The target was the Pyrin domain-containing protein from Xenopus tropicalis.

Target sequence: MGKTTWDALVLTLGNLPPEKFIMFKGKLNNFNVPGINRVTRSELEGKSVIDVADLLIRRYTKAKGIQVTLMVLAEIGEREACEELREALKGVEDYNEPMETADSMR

Starting nanobody, numbered sequentially along the chain: EVQLQASGGGLVQPGGSLRLSCAASGITVSDAIMSWYRQAPGKQREVVATIMIGDLIFYQDSVEGRFTISRDMAKNTVYLQMNSLKPEDTAVYFCNALTLLPKVDQYWGQGTQVTVSS

Predicted structure:
Amino acid sequence: MGKTTWDALVLTLGNLPPEKFIMFKGKLNNFNVPGINRVTRSELEGKSVIDVADLLIRRYTKAKGIQVTLMVLAEIGEREACEELREALKGVEDYNEPMETADSMR
Amino acid sequence: EVQLQASGGGLVQPGGSLRLSCAASGITVSDAIMSWYRQAPGKQREVVATIMIGDLIFYQDSVEGRFTISRDMAKNTVYLQMNSLKPEDTAVYFCNALTLLPKVDQYWGQGTQVTVSS
Repeated sequence: MGKTTWDALVLTLGNLPPEKFIMFKGKLNNFNVPGINRVTRSELEGKSVIDVADLLIRRYTKAKGIQVTLMVLAEIGEREACEELREALKGVEDYNEPMETADSMR
Repeated sequence: EVQLQASGGGLVQPGGSLRLSCAASGITVSDAIMSWYRQAPGKQREVVATIMIGDLIFYQDSVEGRFTISRDMAKNTVYLQMNSLKPEDTAVYFCNALTLLPKVDQYWGQGTQVTVSS
């Protein structure tokens, strides 16, 4: 089965306890990124894991969406979810490891 | 061994400015997700600003437009420029690094006190 960045996000976010997924959405709503429209509460309210994974990729792109996800997971105390996401990204063809080389960050 | 040294706190009047510094050793600041957190008395620690690998930057709503996070590769240091300071910004500020390789690890610096009062 070919895995994508989207698959890794859905798996990782889908394994969160429901209360932690609610916290994830709340933290995502509270940040502003210069040059990128803020993810609003209306965009997140009632949204499933699948919808949020789509949104992360659509708003931030694949590589940056992963970093946003890792940061938010760490902030809500989900260190194991961070490791699971990193492990799920191994072998994913549309993702570059941010710490492998400077060129992979382009 | 990873170490983060936060500094630059102090006492300032409302409307004033401060620049916090987080000097890192044992990691390269461009290879980690670097954040500033703060904790006010009686409140939970909260993220204020984050600079990601590849220059994606996040700010908490309450500081957007007033605070600027940046990094200096030559000094391996992350900064938080805090302008238009308000009494509500009074807190202990902490530097944080989230590294991704060989596994996910998180590191905290010592806090630096910022006090904004008349």

Every structure and outcome here reflects a computer prediction of the interface, and none was measured at the bench.

## Variant 1: I33N

I33N, in CDR1, was predicted to bind worse than the starting design, which served as the first baseline. The binder's Ile33 had rested against the target's Gln67, and with asparagine there the complex could not be modelled reliably. Although glutamine has a polar tip, its stem is hydrocarbon and may favor a nonpolar neighbor.

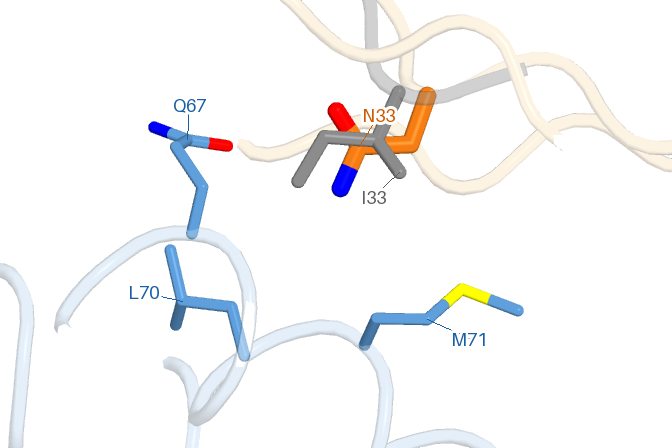
I33N is shown near Gln67, Leu70 and Met71, with the old side chain in gray, the new one in orange and the target's residues in blue. In every panel, a dashed line is a polar contact in that particular model; the discussion ignores those that don't recur across predictions.

## Variant 2: P102G

The CDR3 edit P102G was inferior by the score. The backbone of the binder's Pro102 had hydrogen-bonded to the target's Arg86, whereas the variant's placement was uncertain. Glycine can make the same backbone bond, so the cost may have come from loosening a loop that proline had stiffened.

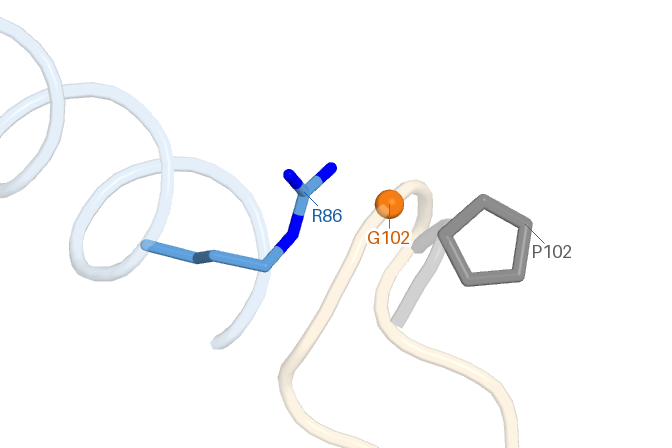
P102G is shown beside the target's Arg86.

## Variant 3: M52L, F58G, Q106A

Together, M52L and F58G in CDR2 and Q106A in CDR3 were predicted to bind far better, and this variant became the baseline. The binder's Met52 had touched the target's Gln67, Val68 and Met71, while leucine kept only Gln67. Phe58 had lain against the target's Phe31, Val33, Tyr60, Val68 and Met71, while glycine merely grazed the stretch from Phe31 to Val33. The binder's residue 106 went from a faint contact with the target's Ala74 to no consistent partner.

Elsewhere, the binder's Asp61 gained contacts with the target's Asn30, and Leu101 reached the target's Glu100. Removing bulk may have let the surfaces settle together, but no single edit could be credited.

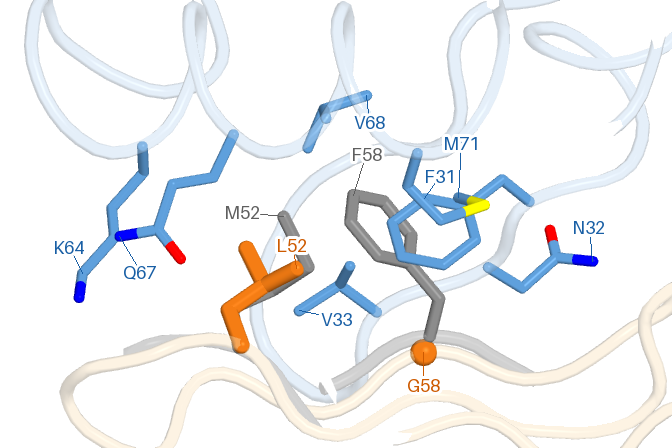
F58G and M52L are shown with target residues including Phe31, Val33, Gln67, Val68 and Met71.

## Variant 4: G54S, L56I, Y59R

The CDR2 edits G54S, L56I and Y59R were predicted to be strongly deleterious. In the baseline, Gly54 had skimmed the target's Lys64, and Leu56 had leaned on its Val33 and Lys64. The binder's Tyr59 had paired backbones with the target's Asn32 and lain against Pro34. No dependable arrangement emerged afterward, so the blame could not be divided.

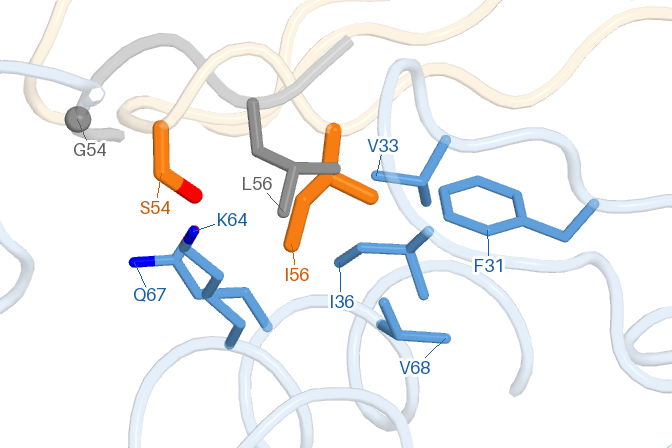
L56I and G54S are shown near target residues including Val33, Ile36, Lys64 and Gln67.

## Variant 5: L98I

L98I, in CDR3, was far inferior by the score. Leucine had sat against the target's Leu70 and Ala74, but isoleucine only brushed these and Met71. Other contacts shifted too: the binder gained contacts with the target's Pro98 and Met99, but lost others with Met71, Glu83 and Glu100. The two side chains are isomers, so shape probably mattered, with isoleucine branching closer to the backbone and filling this spot less well.

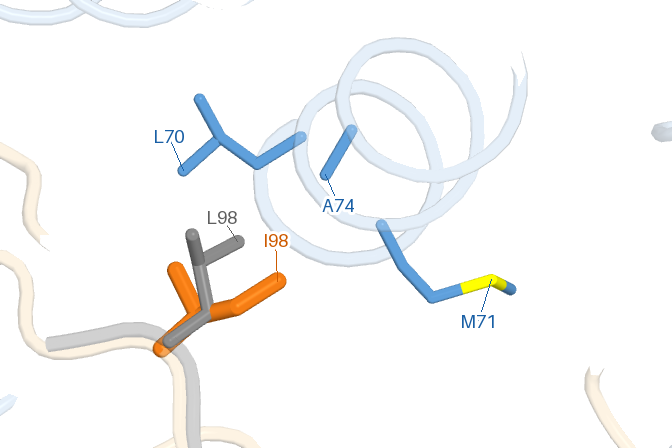
L98I is shown against the target's Leu70, Met71 and Ala74.

## Variant 6: G58F, L100F, L101R

Combining G58F with the CDR3 edits L100F and L101R was predicted to weaken binding greatly. The binder's Leu100 had contacted the target's Leu70, and Leu101 had covered its Pro98, Met99 and Glu100. With both leucines replaced and the ring restored at position 58, the binding mode was unresolved. Crowding was plausible, since every edit added bulk.

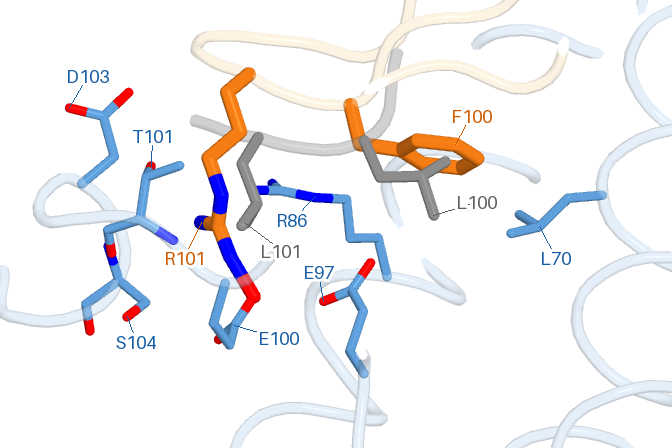
L101R and L100F are shown with target residues including Leu70, Arg86, Glu97 and Glu100.

## Variant 7: G58L

On its own, G58L was predicted to bind much worse. Leucine made firm contact with the target's Phe31, Val33 and Met71, where glycine had hardly engaged, and the binder's Asp105 gained a salt bridge to the target's Arg79. However, the binder's Ile33 and Val47 both lost the target's Met71, and Val47 lost its backbone hydrogen bond to Glu75. A side chain here may act as a wedge, adding local contacts while displacing more useful ones.

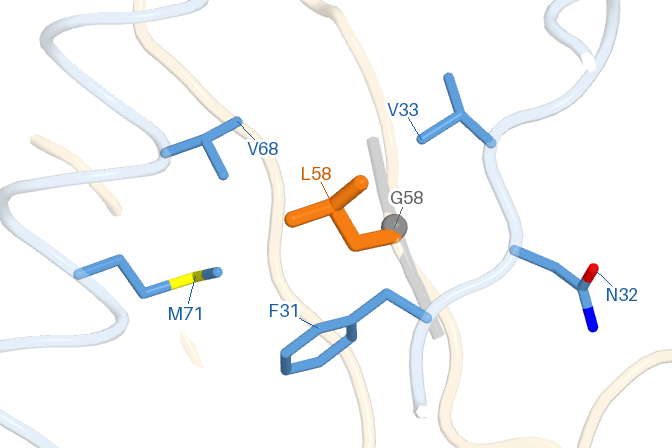
G58L is shown among the target's Phe31, Asn32, Val33, Val68 and Met71.

## Variant 8: L52F, L56Y, V104P

The variant carrying L52F, L56Y and V104P was markedly inferior by the score, and its orientation was left in doubt. Rings replaced the two CDR2 leucines that had met the target's Gln67, Val33 and Lys64. In CDR3, Val104 had nestled against the target's Cys82, Glu83 and Arg86, with a backbone hydrogen bond to Glu83. Proline lacks a backbone NH and restricts the chain, so it could have disturbed that site, though the rings might equally have been responsible.

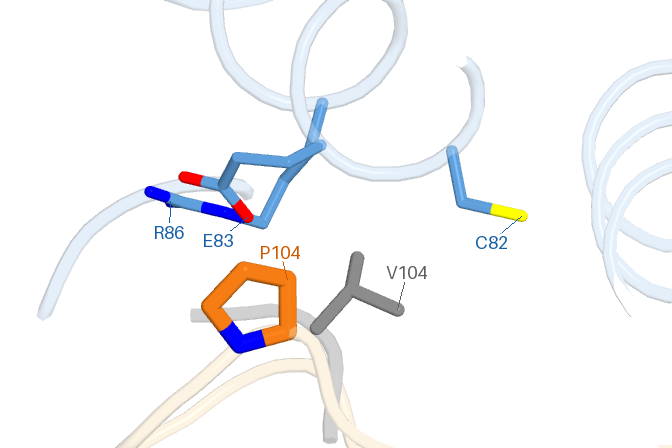
V104P is shown near the target's Cys82, Glu83 and Arg86, with the variant laid onto the earlier design's pose.

## Variant 9: G54Y

G54Y was predicted to be highly deleterious. The binder's Gly54 had made only glancing contact with the target's Lys64, yet tyrosine left the model unable to place the nanobody with assurance. The CDR2 turn may need glycine's unusual backbone freedom, or may lack room for a side chain.

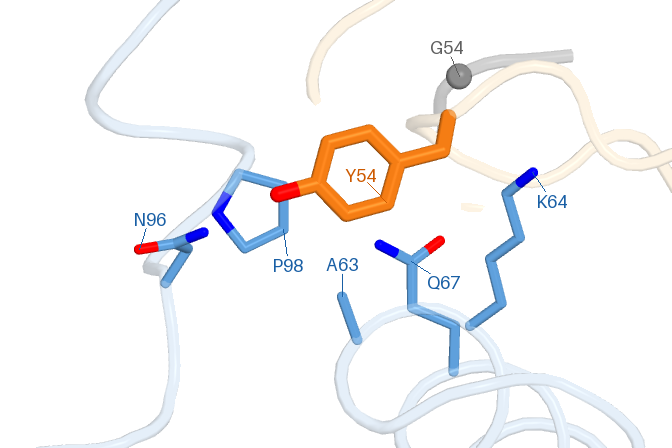
G54Y is shown near target residues including Ala63, Lys64 and Gln67.

## Variant 10: L98D

With L98D, predicted binding was far worse. The leucine that had met the target's Leu70 and Ala74 gave way to a short, charged side chain, and no trustworthy complex resulted. Burying a carboxylate against nonpolar groups is costly. Taken with L98I, this suggested that the site needed both leucine's greasiness and its shape.

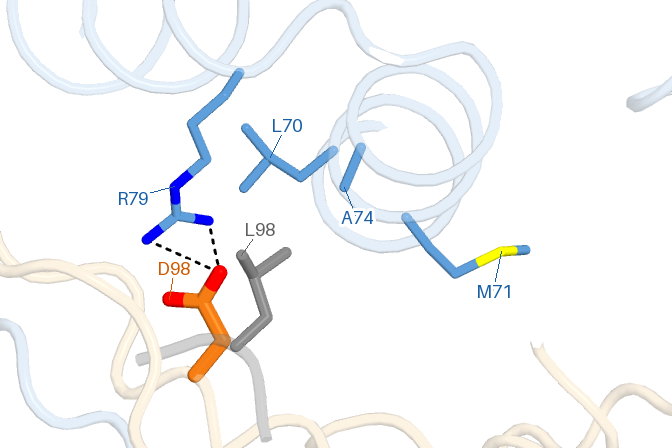
L98D is shown with the target's Leu70, Met71, Ala74 and Arg79.

## Variant 11: I53M, L98I, L101K

I53M, L98I and L101K together were greatly inferior by the score. The binder's Ile53, in CDR2, had touched the target's Gln67 and made backbone hydrogen bonds to Lys64 and Gln67, while Leu101 had met the stretch from Pro98 to Glu100. The new contacts were too uncertain to read. Because L98I had already been costly alone, little could be learned about the other edits.

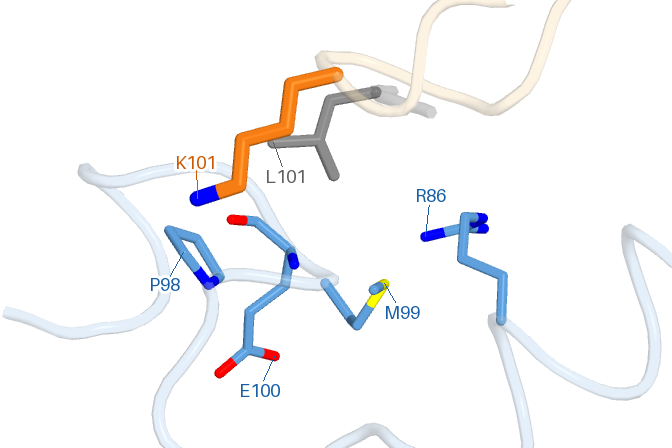
L101K is shown near the target's Arg86, Pro98, Met99 and Glu100, with the variant superimposed on the earlier design's pose.

## Variant 12: L52D

The single edit L52D was predicted to be severely deleterious. The binder's Leu52 had pressed against the target's Gln67, and with aspartate the docking was unreliable. The target's Val68 and Met71 lie close by, so this partly nonpolar helix face was probably a poor home for a charge.

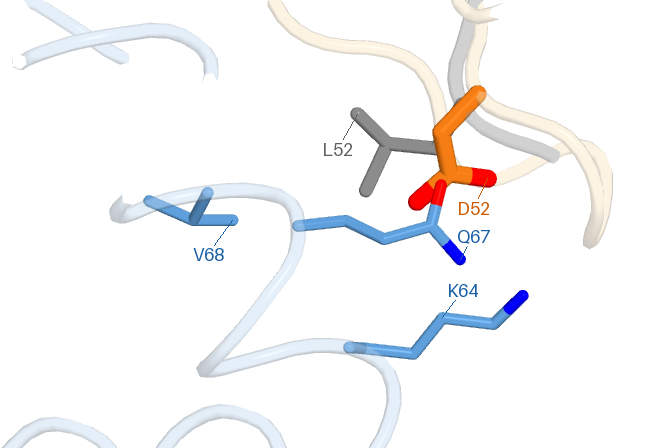
L52D is shown by the target's Lys64, Gln67 and Val68, with the variant overlaid on the earlier design's pose.

## Variant 13: L52Y, D55K, L98V

L52Y, D55K and L98V were jointly predicted to bind far worse, and gave no credible arrangement. Tyrosine enlarged the side chain facing the target's Gln67, and lysine put a positive charge where the binder's Asp55 had lightly met the target's Lys64. Valine, like isoleucine, branches early and may have fitted poorly against the target's Leu70 and Ala74. Any of these could have contributed.

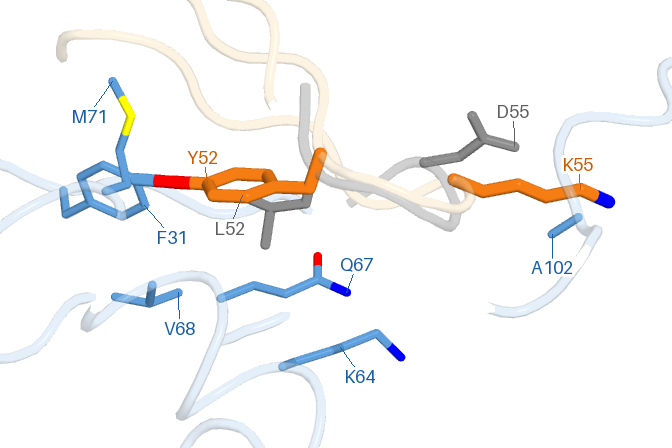
L52Y and D55K are shown with target residues including Lys64, Gln67, Val68 and Met71.

## Variant 14: I57T

I57T, in CDR2, was superior by the score and became the baseline. Isoleucine and threonine both only skimmed the target's Asn32, Val33 and Pro34, so the contacts did not explain the gain. Threonine keeps a strand-friendly branched shape while being more polar, which may suit a position that is hardly buried by the target.

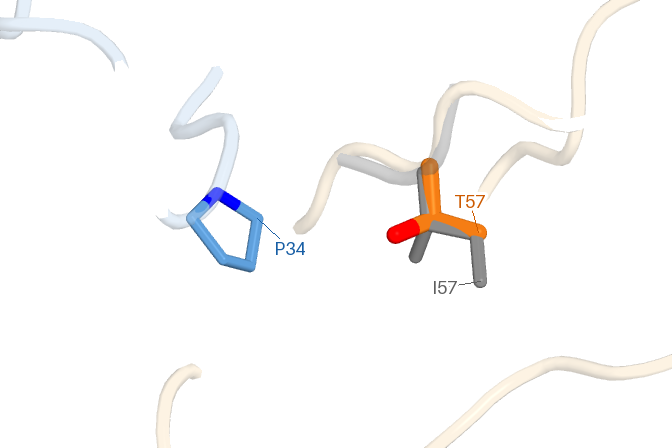
I57T is shown beside the target's Pro34.

## Variant 15: L56F, G58L, V104I

The combination of L56F, G58L and V104I was predicted to be strongly deleterious. The binder's Phe56 added the target's Ile36 to its partners, Leu58 met the target's Phe31 and Val33, and Ile104 kept valine's contacts. As with G58L alone, the binder's Ile33 lost the target's Met71 and Val47 lost its bond to Glu75. Asp61 also lost a backbone hydrogen bond to the target's Asn30. The repeated pattern pointed to Leu58, without clearing the other edits.

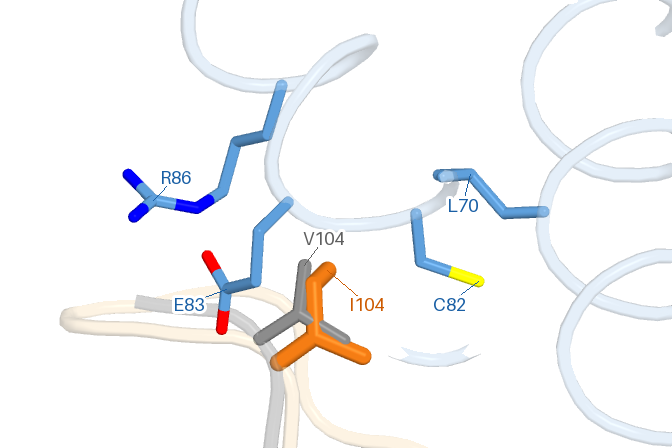
V104I is shown against the target's Leu70, Cys82, Glu83 and Arg86.

## Variant 16: S35K, G58Y, Y59W

A variant with S35K, G58Y and Y59W was far inferior by the score. The binder's Ser35, in CDR1, had just reached the target's Met71, Gly58 had grazed Phe31 to Val33, and Tyr59 had bonded to Asn32. All three grew, and the model found no convincing fit. This agreed with limited room at position 58 but did not isolate it.

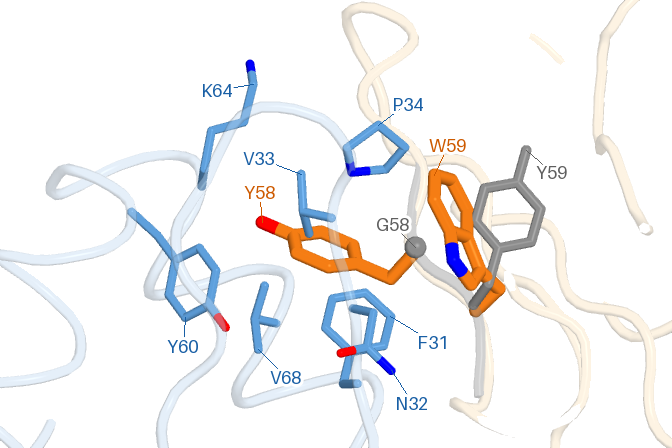
G58Y and Y59W are shown near target residues including Phe31, Asn32, Val33 and Pro34, with the variant laid onto the earlier design's pose.

## Variant 17: L100Q

L100Q was predicted to be neutral, so the baseline stayed. Glutamine kept leucine's contact with the target's Leu70, and lay along and hydrogen-bonded to Arg86, which leucine had bonded through its backbone. The binder's Ile53 gained the target's Met99, while Leu101 lost Glu100 and Pro102 lost its bond to Arg86. These changes apparently balanced, suggesting that the position could accept a polar tip.

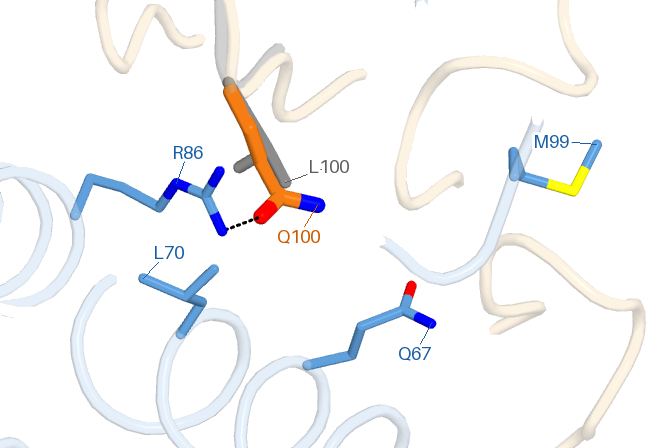
L100Q is shown with the target's Gln67, Leu70, Arg86 and Met99.

## Variant 18: L52A, T57I, P102G

L52A, T57I and P102G together were predicted to bind much worse. The binder's Ala52 touched the target's Met71 instead of Gln67. Ile33 lost its contact with Gln67, and Ile53 and Val47 lost backbone hydrogen bonds to the target's Gln67 and Glu75, respectively. Position 57 still made only light contact, and Gly102 kept the bond to the target's Arg86. Isoleucine at 57 and glycine at 102 had each been the poorer option before, so alanine could not take all the blame.

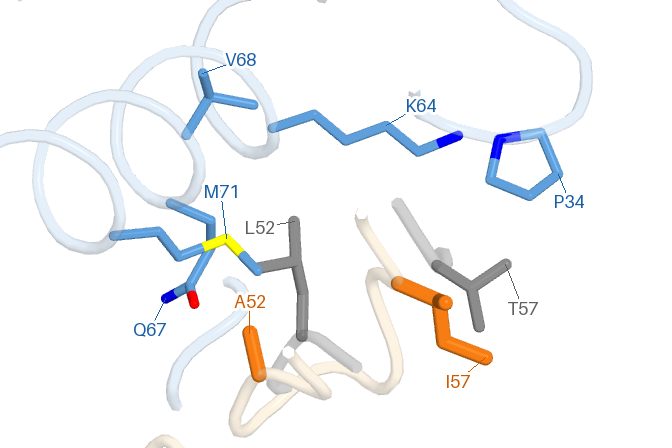
L52A and T57I are shown with the target's Pro34, Lys64, Gln67, Val68 and Met71.

## What the target wants

The best design was variant 14, carrying M52L, I57T, F58G and Q106A. It was far superior to the start by the score, and its interface was modelled with confidence.

Final sequence: EVQLQASGGGLVQPGGSLRLSCAASGITVSDAIMSWYRQAPGKQREVVATILIGDLTGYQDSVEGRFTISRDMAKNTVYLQMNSLKPEDTAVYFCNALTLLPKVDAYWGQGTQVTVSS

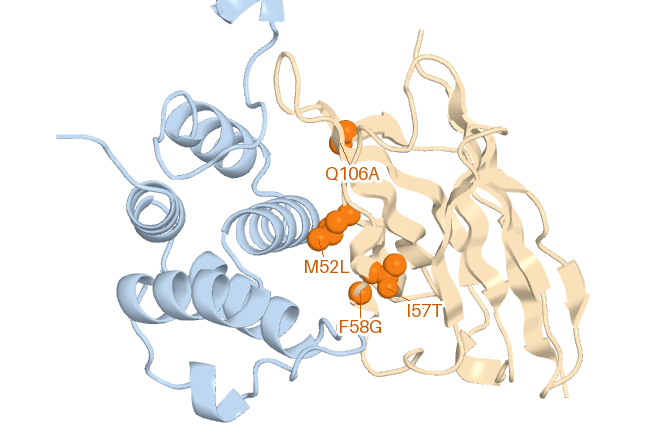
The whole final complex is shown with the target in pale blue, the binder in pale orange and the side chains that differ from the start as orange spheres.

The predictions favored moderately sized, mostly nonpolar binder side chains along the target's helix from Lys64 to Glu75. Ile33, Leu52 and Ile53 met its Gln67, Val47 and Thr50 met Met71, Leu56 met Lys64, and Leu98 fitted against Leu70 and Ala74. On one flank, the binder's Tyr59 and Asp61 hydrogen-bonded to the target's Asn30 and Asn32, with Asp61 also forming a salt bridge to Arg38. On the other, Pro102 and Val104 engaged the target's Cys82 to Arg86, and Leu101 covered Pro98 to Glu100. Several of these positions were never varied alone, so their preferences remained tentative.

The predictions also favored glycine at binder positions 54 and 58, threonine at 57 and proline at 102, while position 100 accepted leucine or glutamine. They argued against aspartate at 52 or 98, asparagine at 33, early branching at 98, and added bulk at 54 or 58, even where that bulk made new contacts.